Biochemist: The target is a toxin from Methylococcaceae: MSLPDVALILSPQAEEDFTDILQYTLNTWSEAQTYAYRAILDKALLAIQQYPQIGQVRPELSAAHRLFPAGHHIIVYRVKDNTVYVSRILHERMDITRHI

The starting antibody Fv is: VH: EVQLVESGAEVKKPGSSVKVSCKASGGTFRTSAFSWVRQAPGQGLEWMGRILVIYDNTRYAQKFQGRVTITADESTSTAYMELSSLRSEDTAVYYCARGATLRLLIGLHYWGQGTTVTVSS VL: QSALTQPASVSGSLGQSVTISCTGTSSDMGIGSYVSWYQQHPGKAPNLMIYDSNRASGVSNRFSGSKSGNTASLTISGLQAEDEADYYCSSNANTTPMVFGGGTKLTVL

In silico complex, binder last:
């Protein structure tokens, strides 16, 4: 079988978060650094897909949410029915409770 | 193995509608994204829209906004594309296509064989 | 017509390399966009060859993709007769609709 049987789905907001992060990086740094950062985000998503329990549970957030770092961002996700649902990709210094 | 089987060829009058089906097997239907791409005779590929099945979230090309409706039925593992107010220039082969499970919107990894729709008086 | 510009045709001899270009605006082809390449033989559905510079499953390493600025390139090395086909690029960002190039007919001489 191919490596991950677990599906990983970015919500529309998480897709927008991803796009916004790359646009910010491109405006602030170089094209090369933006491609490198995109790779960091993509590798983190693959790691979550391969091991959905890798992220740290935060009980003070809504039930079932997990956090996994990717560069200077945090991937906020939940797992249900053998599927990873990515809710947001937020900067590490953000108050996650205000953005979930 | 992932397979996409489309409905049969259609001949339609101008002003009518067509609904093309795409039955998917293999993989998980619920967590899939399906795109519809058409190709007029001798012409290139034209993306019409897509659905993220689990979110029932659709996006359409501006050219088709208002005329195209893309839906999915989980109970039959079938995606649908309906195009209304048909014109002769809508004569084309209509393909359904499916993305991979990671980042469903990067590349169309699986394609149906296409459905020929002919619009003529 | 097409949002992305490709040459209408390219040709190369058996064993040579060819490069097919795909150019668009920064909104269609900028850094946040993912470019894919499709091969289509007459009467057949398109077949994914490259997605974001990765080869699709089963695709020969003779095919490679790259992108710089608003231009993506498909390079086919060691041309073989079966490479004669139409080639389409596509691009989409995470939130934007997908767009296709007009297609390039590759003739193997």
């Amino acid at each position: 079988m191919s490596l991950p049987d677990v599906a990983l789905i970015l919500s529309p907001q998480a897709e927008e978060d991803f796009t916004d992060i790359l646009q910010y990086t491109l405006n602030t740094w170089s094209e090369a650094q933006t491609y490198a950062y995109r790779a960091i985000l993509d590798k983190a998503l693959l790691a979550i897909q391969q091991y959905p329990q890798i992220g740290q549970v935060r009980p003070e957030l809504s039930a079932a949410h997990r956090l996994f770092p990717a560069g200077h961002h945090i991937i906020v996700y939940r797992v249900k029915d053998n599927t990873v649902y990515v809710s947001r990709i937020l900067h590490e210094r953000m108050d996650i409770t205000r953005h979930i | 193995e992932v397979q996409l089987v489309e409905s049969g060829a259609e001949v339609k009058k101008p002003g009518s509608s067509v609904k093309v089906s795409c039955k998917a097997s293999g993989g998980t239907f619920r967590t899939s994204a399906f795109s519809w791409v058409r190709q007029a005779p001798g012409q290139g590929l034209e993306w019409m829209g897509r659905i993220l099945v689990i979110y029932d979230n659709t996006r359409y090309a501006q050219k088709f906004q208002g005329r195209v409706t893309i839906t999915a039925d989980e109970s039959t593992s079938t995606a649908y594309m309906e195009l209304s107010s048909l014109r002769s220039e809508d004569t084309a082969v209509y393909y359904c296509a499916r993305g991979a499970t990671l980042r469903l919107l990067i590349g169309l990894h699986y394609w149906g064989q296409g459905t020929t729709v002919t619009v003529s008086s | 017509q097409s949002a992305l510009t490709q040459p209408a045709s390219v040709s190369g001899s058996l064993g040579q390399s060819v490069t097919i270009s795909c150019t668009g605006t920064s909104s269609d082809m900028g850094i946040g966009s993912y470019v894919s390449w499709y091969q289509q033989h007459p009467g057949k559905a398109p077949n994914l060859m490259i997605y974001d510079s990765n080869r699709a499953s089963g695709v020969s390493n003779r095919f490679s993709g790259s992108k710089s600025g608003n231009t993506a390139s498909l390079t086919i090395s060691g041309l073989q007769a079966e490479d004669e086909a139409d080639y389409y690029c596509s691009s989409n960002a995470n939130t934007t609709p997908m767009v296709f190039g007009g297609g390039t007919k590759l003739t193997v001489l």

Where do they meet?

Structural biologist: On the toxin's strands around Ile9 and Tyr85, and its helices carrying Glu15, Tyr35, Arg38 and Asp42. Numbering is sequential along each chain; residues marked VH or VL are the antibody's, and the rest are the toxin's. All structures and changes in binding here are predictions, not measurements.

Biochemist: What about VH threonine 101 to glutamine with VL tyrosine 34 to leucine?

Structural biologist: VH Thr101, in CDR-H3, grazes Leu8 and Gln49, while VL Tyr34, in CDR-L1, rests against Arg38. The predicted effect is strongly negative. No reliable pose emerges, and neither mutation can be blamed alone.

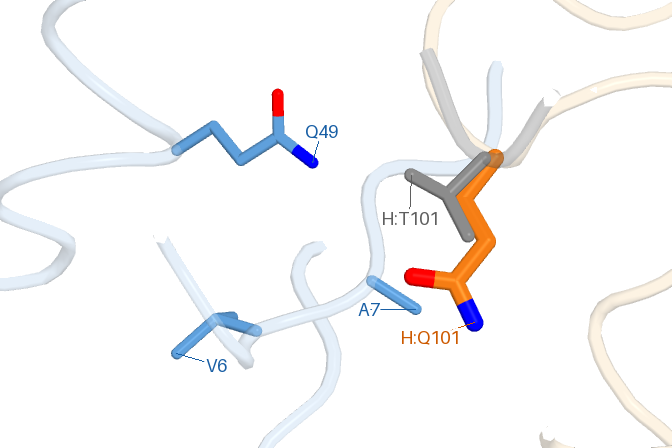
VH threonine 101 to glutamine near Val6, Ala7 and Gln49, with the old side chain gray, the new orange and the toxin's residues blue. Only one of the repeated predictions is pictured each time, with dashes for its possible hydrogen bonds; the discussion ignores those that don't recur across predictions.

Biochemist: And VL asparagine 94 to isoleucine?

Structural biologist: This CDR-L3 asparagine touches Glu15 and hydrogen-bonds to Thr19. The predicted effect is neutral. Isoleucine trades that bond for contact with Phe18, and VH Arg103 loses its salt bridge to Glu15, so gains and losses may cancel.

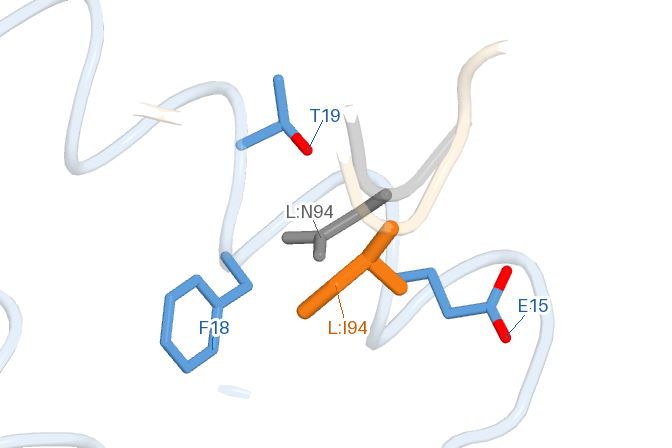
VL asparagine 94 to isoleucine, with Glu15, Phe18 and Thr19.

Biochemist: VL isoleucine 31 to phenylalanine?

Structural biologist: In CDR-L1, the isoleucine lies against Leu26, Glu31, Thr34 and Tyr35. Predicted binding hardly changes. Phenylalanine reaches Leu22 instead of Glu31 and adds backbone hydrogen bonds with Tyr35 and Arg38, perhaps offset by VH Leu102 leaving Leu8.

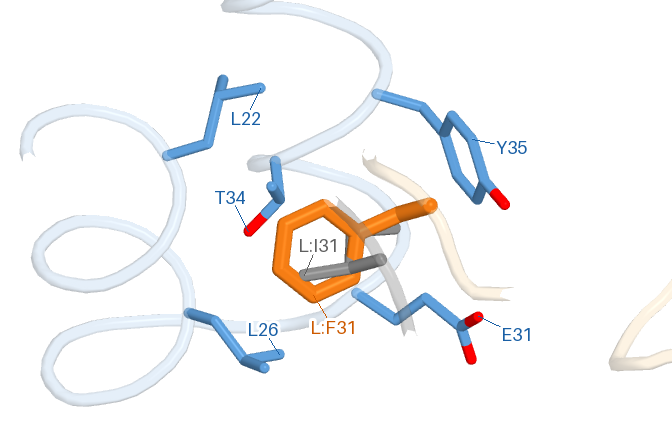
VL isoleucine 31 to phenylalanine, with Leu22, Leu26 and Tyr35.

Biochemist: What does VH arginine 103 to methionine do?

Structural biologist: This CDR-H3 arginine touches Leu10 and forms salt bridges with Glu15 and Asp42. The mutation has a negative predicted effect, so the starting design stays. Losing those bridges may matter in this setting, but there is no dependable pose to confirm it.

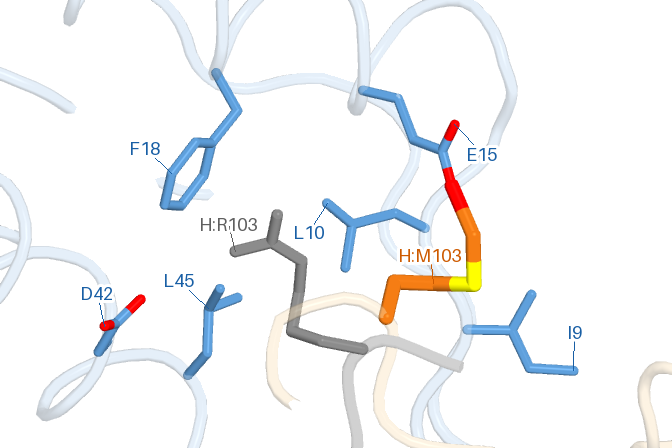
VH arginine 103 to methionine, with Leu10, Glu15 and Asp42.

Biochemist: And VL threonine 95 to glycine?

Structural biologist: The threonine, in CDR-L3, leans on Glu15. Here the predicted effect is positive, making this the best design so far. Glycine only brushes Glu15, and VH Arg103 loses its bridge there, but VL Asn94 gains a backbone hydrogen bond with Thr19. Removing the side chain may let the loop settle against the helix.

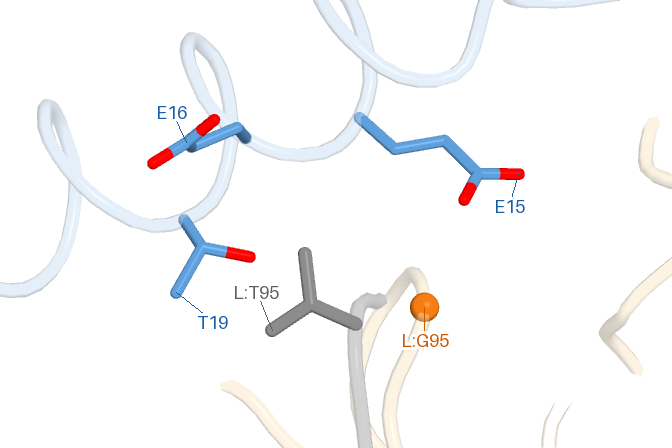
VL threonine 95 to glycine, with Glu15, Glu16 and Thr19.

Biochemist: How about VH isoleucine 54 to valine with VH leucine 102 to isoleucine?

Structural biologist: The first, in CDR-H2, contacts Tyr85; the second, in CDR-H3, contacts Gln49. The pair's predicted effect is positive, and both carry forward. VH Val54 keeps Tyr85, VH Ile102 meets Leu3, and both VH Thr101 and VH Ile102 gain backbone hydrogen bonds with Gln49. CDR-H3 may sit better, though neither mutation can be credited separately.

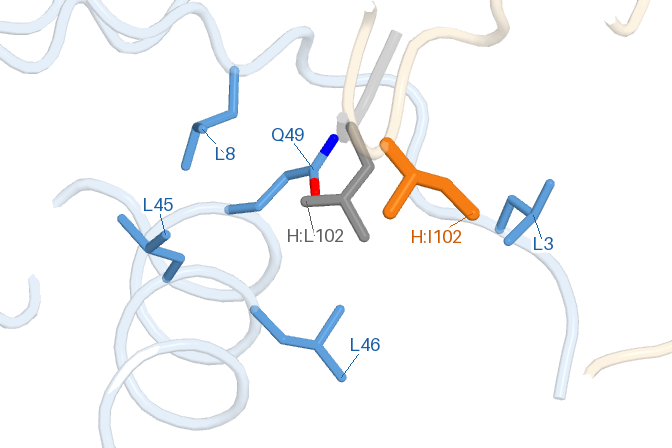
VH leucine 102 to isoleucine, with Leu3, Leu8 and Gln49.

Biochemist: VL isoleucine 31 to proline?

Structural biologist: The isoleucine still lies against Leu26, Glu31, Thr34 and Tyr35, now with a backbone hydrogen bond to Arg38. The predicted effect is positive, so proline stays. Its contacts are the same and do not explain the gain, although VL Asn94 now reaches Phe18. Proline's ring may hold the loop in a suitable shape.

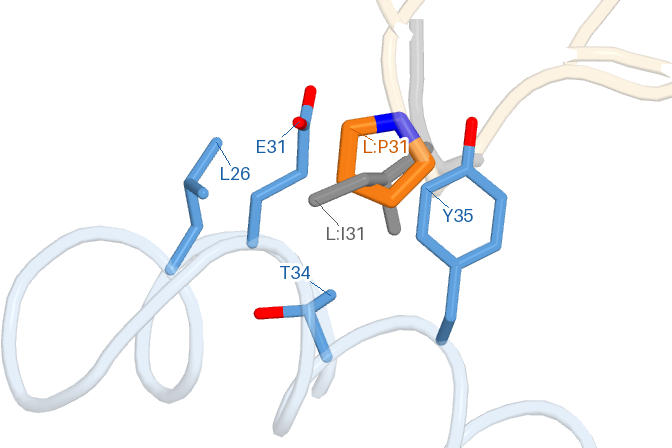
VL isoleucine 31 to proline, with Leu26, Glu31, Thr34 and Tyr35.

Biochemist: What about VH arginine 103 to lysine?

Structural biologist: In the best design so far, the arginine touches Leu10 and Leu45 and pairs with Asp42. This variant is neutral in predicted effect. Lysine keeps only the salt bridge, suggesting that the leucine contacts add little.

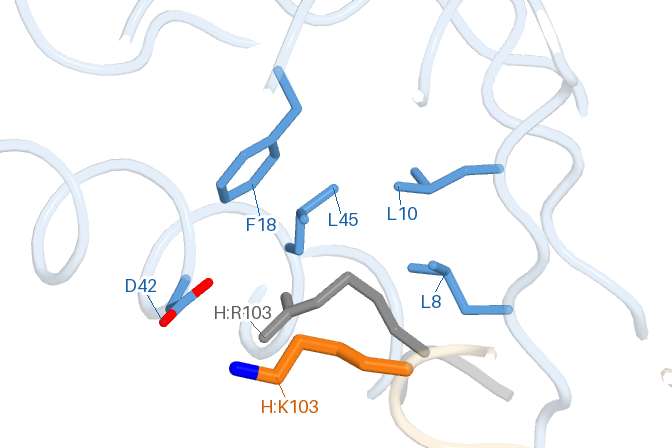
VH arginine 103 to lysine, with Leu10, Asp42 and Leu45.

Biochemist: And VH arginine 103 to serine?

Structural biologist: Starting from those same arginine contacts, the predicted effect is again neutral. Serine touches only Leu10, and VL Asn94 loses Phe18. The charge therefore seems dispensable here. Methionine's different result may reflect the earlier design, in which arginine also bridges to Glu15.

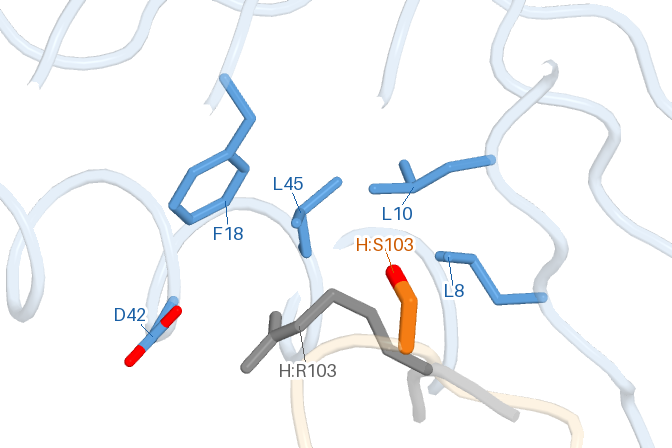
VH arginine 103 to serine, with Leu10, Phe18 and Asp42.

Biochemist: VH tyrosine 55 to threonine?

Structural biologist: This CDR-H2 ring covers Ile9, Ser11 and Pro12. Predicted binding stays about level. The pose shifts: threonine meets Tyr85, VH Thr31 moves from Ile9 and Thr83 to Ala7, and VH Arg50 loses a salt bridge with Glu15. New hydrogen bonds, from VL Lys67 to Tyr35 and VL Ser68 to Glu31, may compensate.

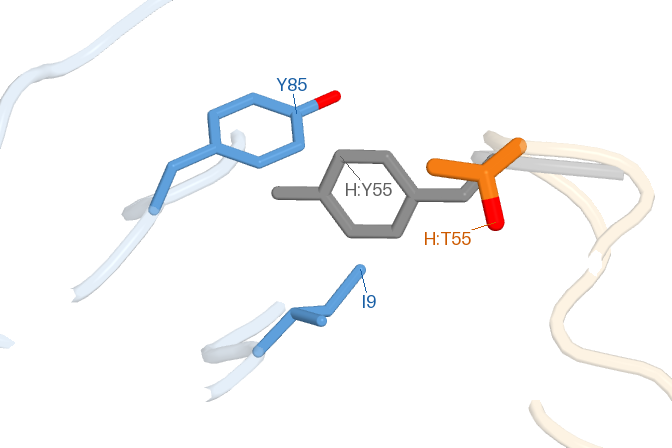
VH tyrosine 55 to threonine near Ile9 and Tyr85, with the old binder laid onto the new pose.

Biochemist: How does VH leucine 105 to histidine fare?

Structural biologist: The leucine, in CDR-H3, only skims Glu15. The predicted effect is negligible. Histidine hydrogen-bonds to Glu15, which may merely repay the cost of displacing water from both groups.

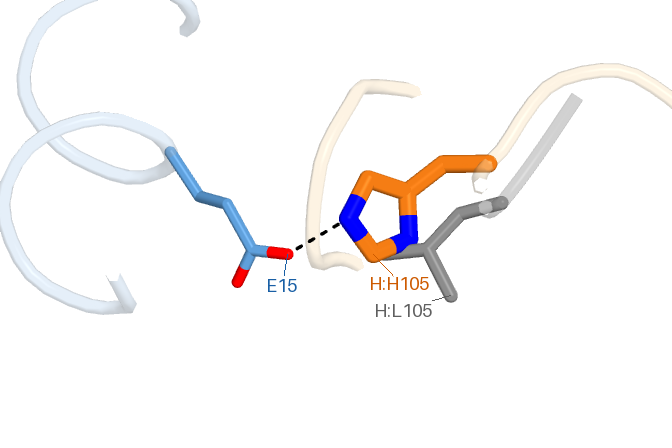
VH leucine 105 to histidine, with Glu15.

Biochemist: VH isoleucine 102 to phenylalanine?

Structural biologist: The isoleucine now rests against Gln49. The swap is predicted to be neutral. The ring keeps Gln49 and adds Leu8, but more hydrophobic surface apparently brings little here.

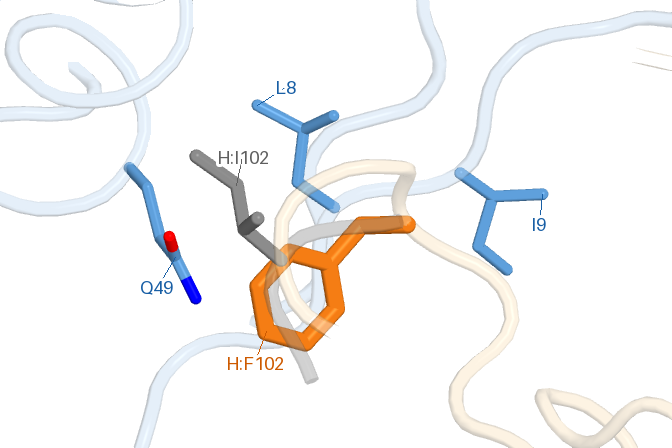
VH isoleucine 102 to phenylalanine near Leu8 and Gln49, with the old binder laid onto the new pose.

Biochemist: And VH isoleucine 102 to tyrosine?

Structural biologist: Replacing that same isoleucine beside Gln49 again has no appreciable predicted effect. Tyrosine contacts Leu46 and Gln49, so the position seems to tolerate rings without rewarding them.

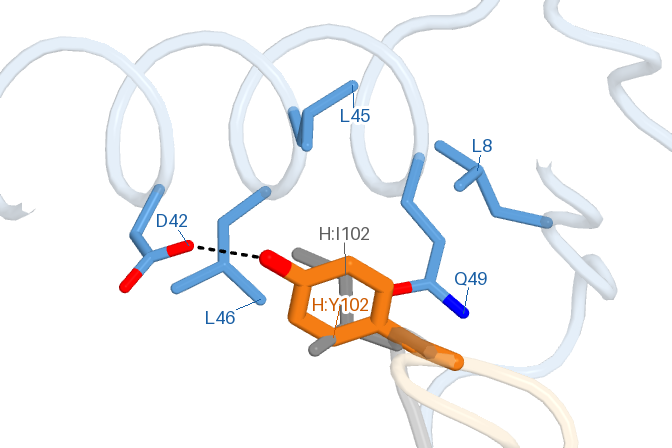
VH isoleucine 102 to tyrosine, with Leu46 and Gln49.

Biochemist: What about VH arginine 50 to lysine?

Structural biologist: This CDR-H2 arginine forms a salt bridge with Glu15. The predicted effect is neutral, leaving the proline variant the best design so far. Lysine scarcely reaches Glu15, while VH Leu52 gains contact with Ile9, possibly making up the difference.

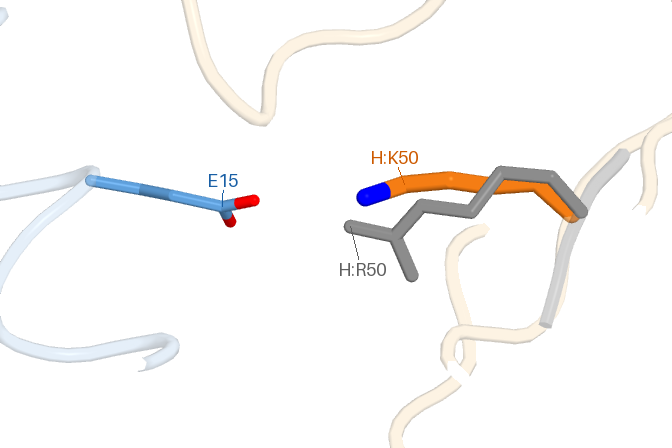
VH arginine 50 to lysine, with Glu15.

Biochemist: And VL asparagine 94 to isoleucine on this design?

Structural biologist: The asparagine now touches Leu10, Glu15 and Phe18, with a backbone hydrogen bond to Thr19. The predicted effect is positive, and the mutation is kept. Isoleucine retains all but Leu10, and VL Tyr34 joins it on Phe18, though VH Thr31 leaves Ile9. With Thr19 held through the backbone, a hydrophobic side chain can plausibly suit Phe18 without sacrificing a hydrogen bond.

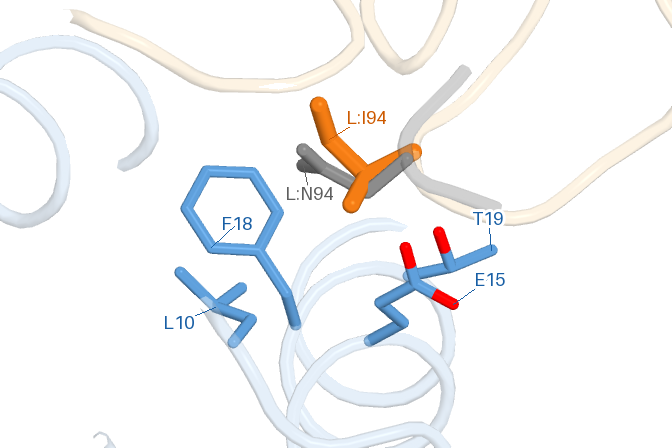
VL asparagine 94 to isoleucine, with Leu10, Glu15, Phe18 and Thr19.

Biochemist: VL glycine 95 to lysine?

Structural biologist: The glycine makes only glancing contact with Glu15. The predicted effect is strongly negative. Lysine touches Thr19 and forms a salt bridge with Glu16, and VL Lys67 engages Tyr35. However, VL Pro31 loses Leu26, VL Tyr34 loses Phe18, and VL Ile94 loses its bond to Thr19. The long side chain probably unseats the neighbouring loops.

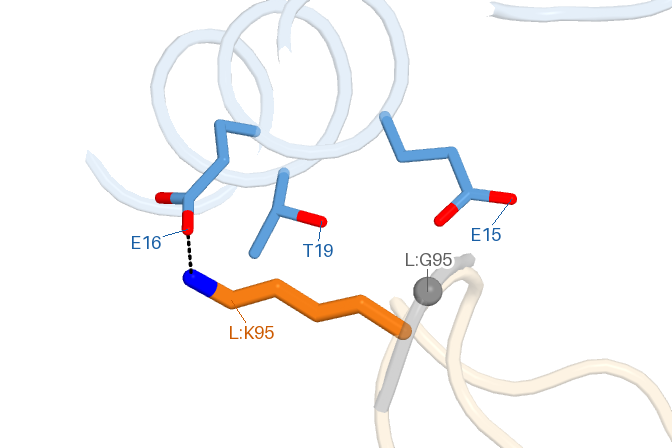
VL glycine 95 to lysine, with Glu15, Glu16 and Thr19.

Biochemist: Which design is best overall?

Structural biologist: The one combining VH Val54 and VH Ile102 with VL Pro31, VL Ile94 and VL Gly95. Its predicted binding is far better than the starting design's, and its interface is modelled with confidence.

Its sequence is: VH: EVQLVESGAEVKKPGSSVKVSCKASGGTFRTSAFSWVRQAPGQGLEWMGRILVVYDNTRYAQKFQGRVTITADESTSTAYMELSSLRSEDTAVYYCARGATIRLLIGLHYWGQGTTVTVSS VL: QSALTQPASVSGSLGQSVTISCTGTSSDMGPGSYVSWYQQHPGKAPNLMIYDSNRASGVSNRFSGSKSGNTASLTISGLQAEDEADYYCSSNAIGTPMVFGGGTKLTVL

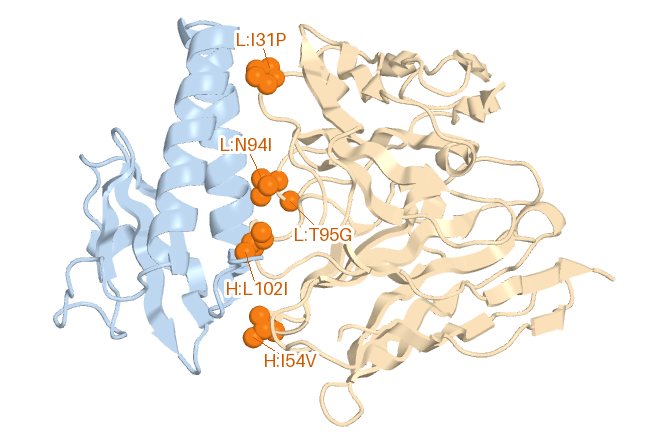
The whole final complex, with the toxin pale blue, the antibody pale orange and side chains that differ from the start as orange spheres.

Biochemist: So what does this target want from a binder?

Structural biologist: Along the helices, the predictions favor proline at VL 31 against Leu26 and Tyr35, and hydrophobic isoleucine at VL 94 against Phe18, with glycine beside it at VL 95. Arg38 is held by CDR-L1 backbone hydrogen bonds, the ring of VL Tyr34 and a salt bridge from VL Asp52.

Around the strands, they favor the branched hydrophobic pair of VH Val54 on Tyr85 and VH Ile102 on Leu3 and Pro4, with VH Thr101 bonding backbone to backbone with Leu8. VH 50, 55 and 105 tolerate the replacements tried, as does VH 103 in a later design.

They argue against lysine at VL 95, against combining VH Gln101 with VL Leu34 and, at least in the starting design, against methionine at VH 103. Overall, predicted binding seems to gain more from well-seated loops than from larger rings or extra salt bridges.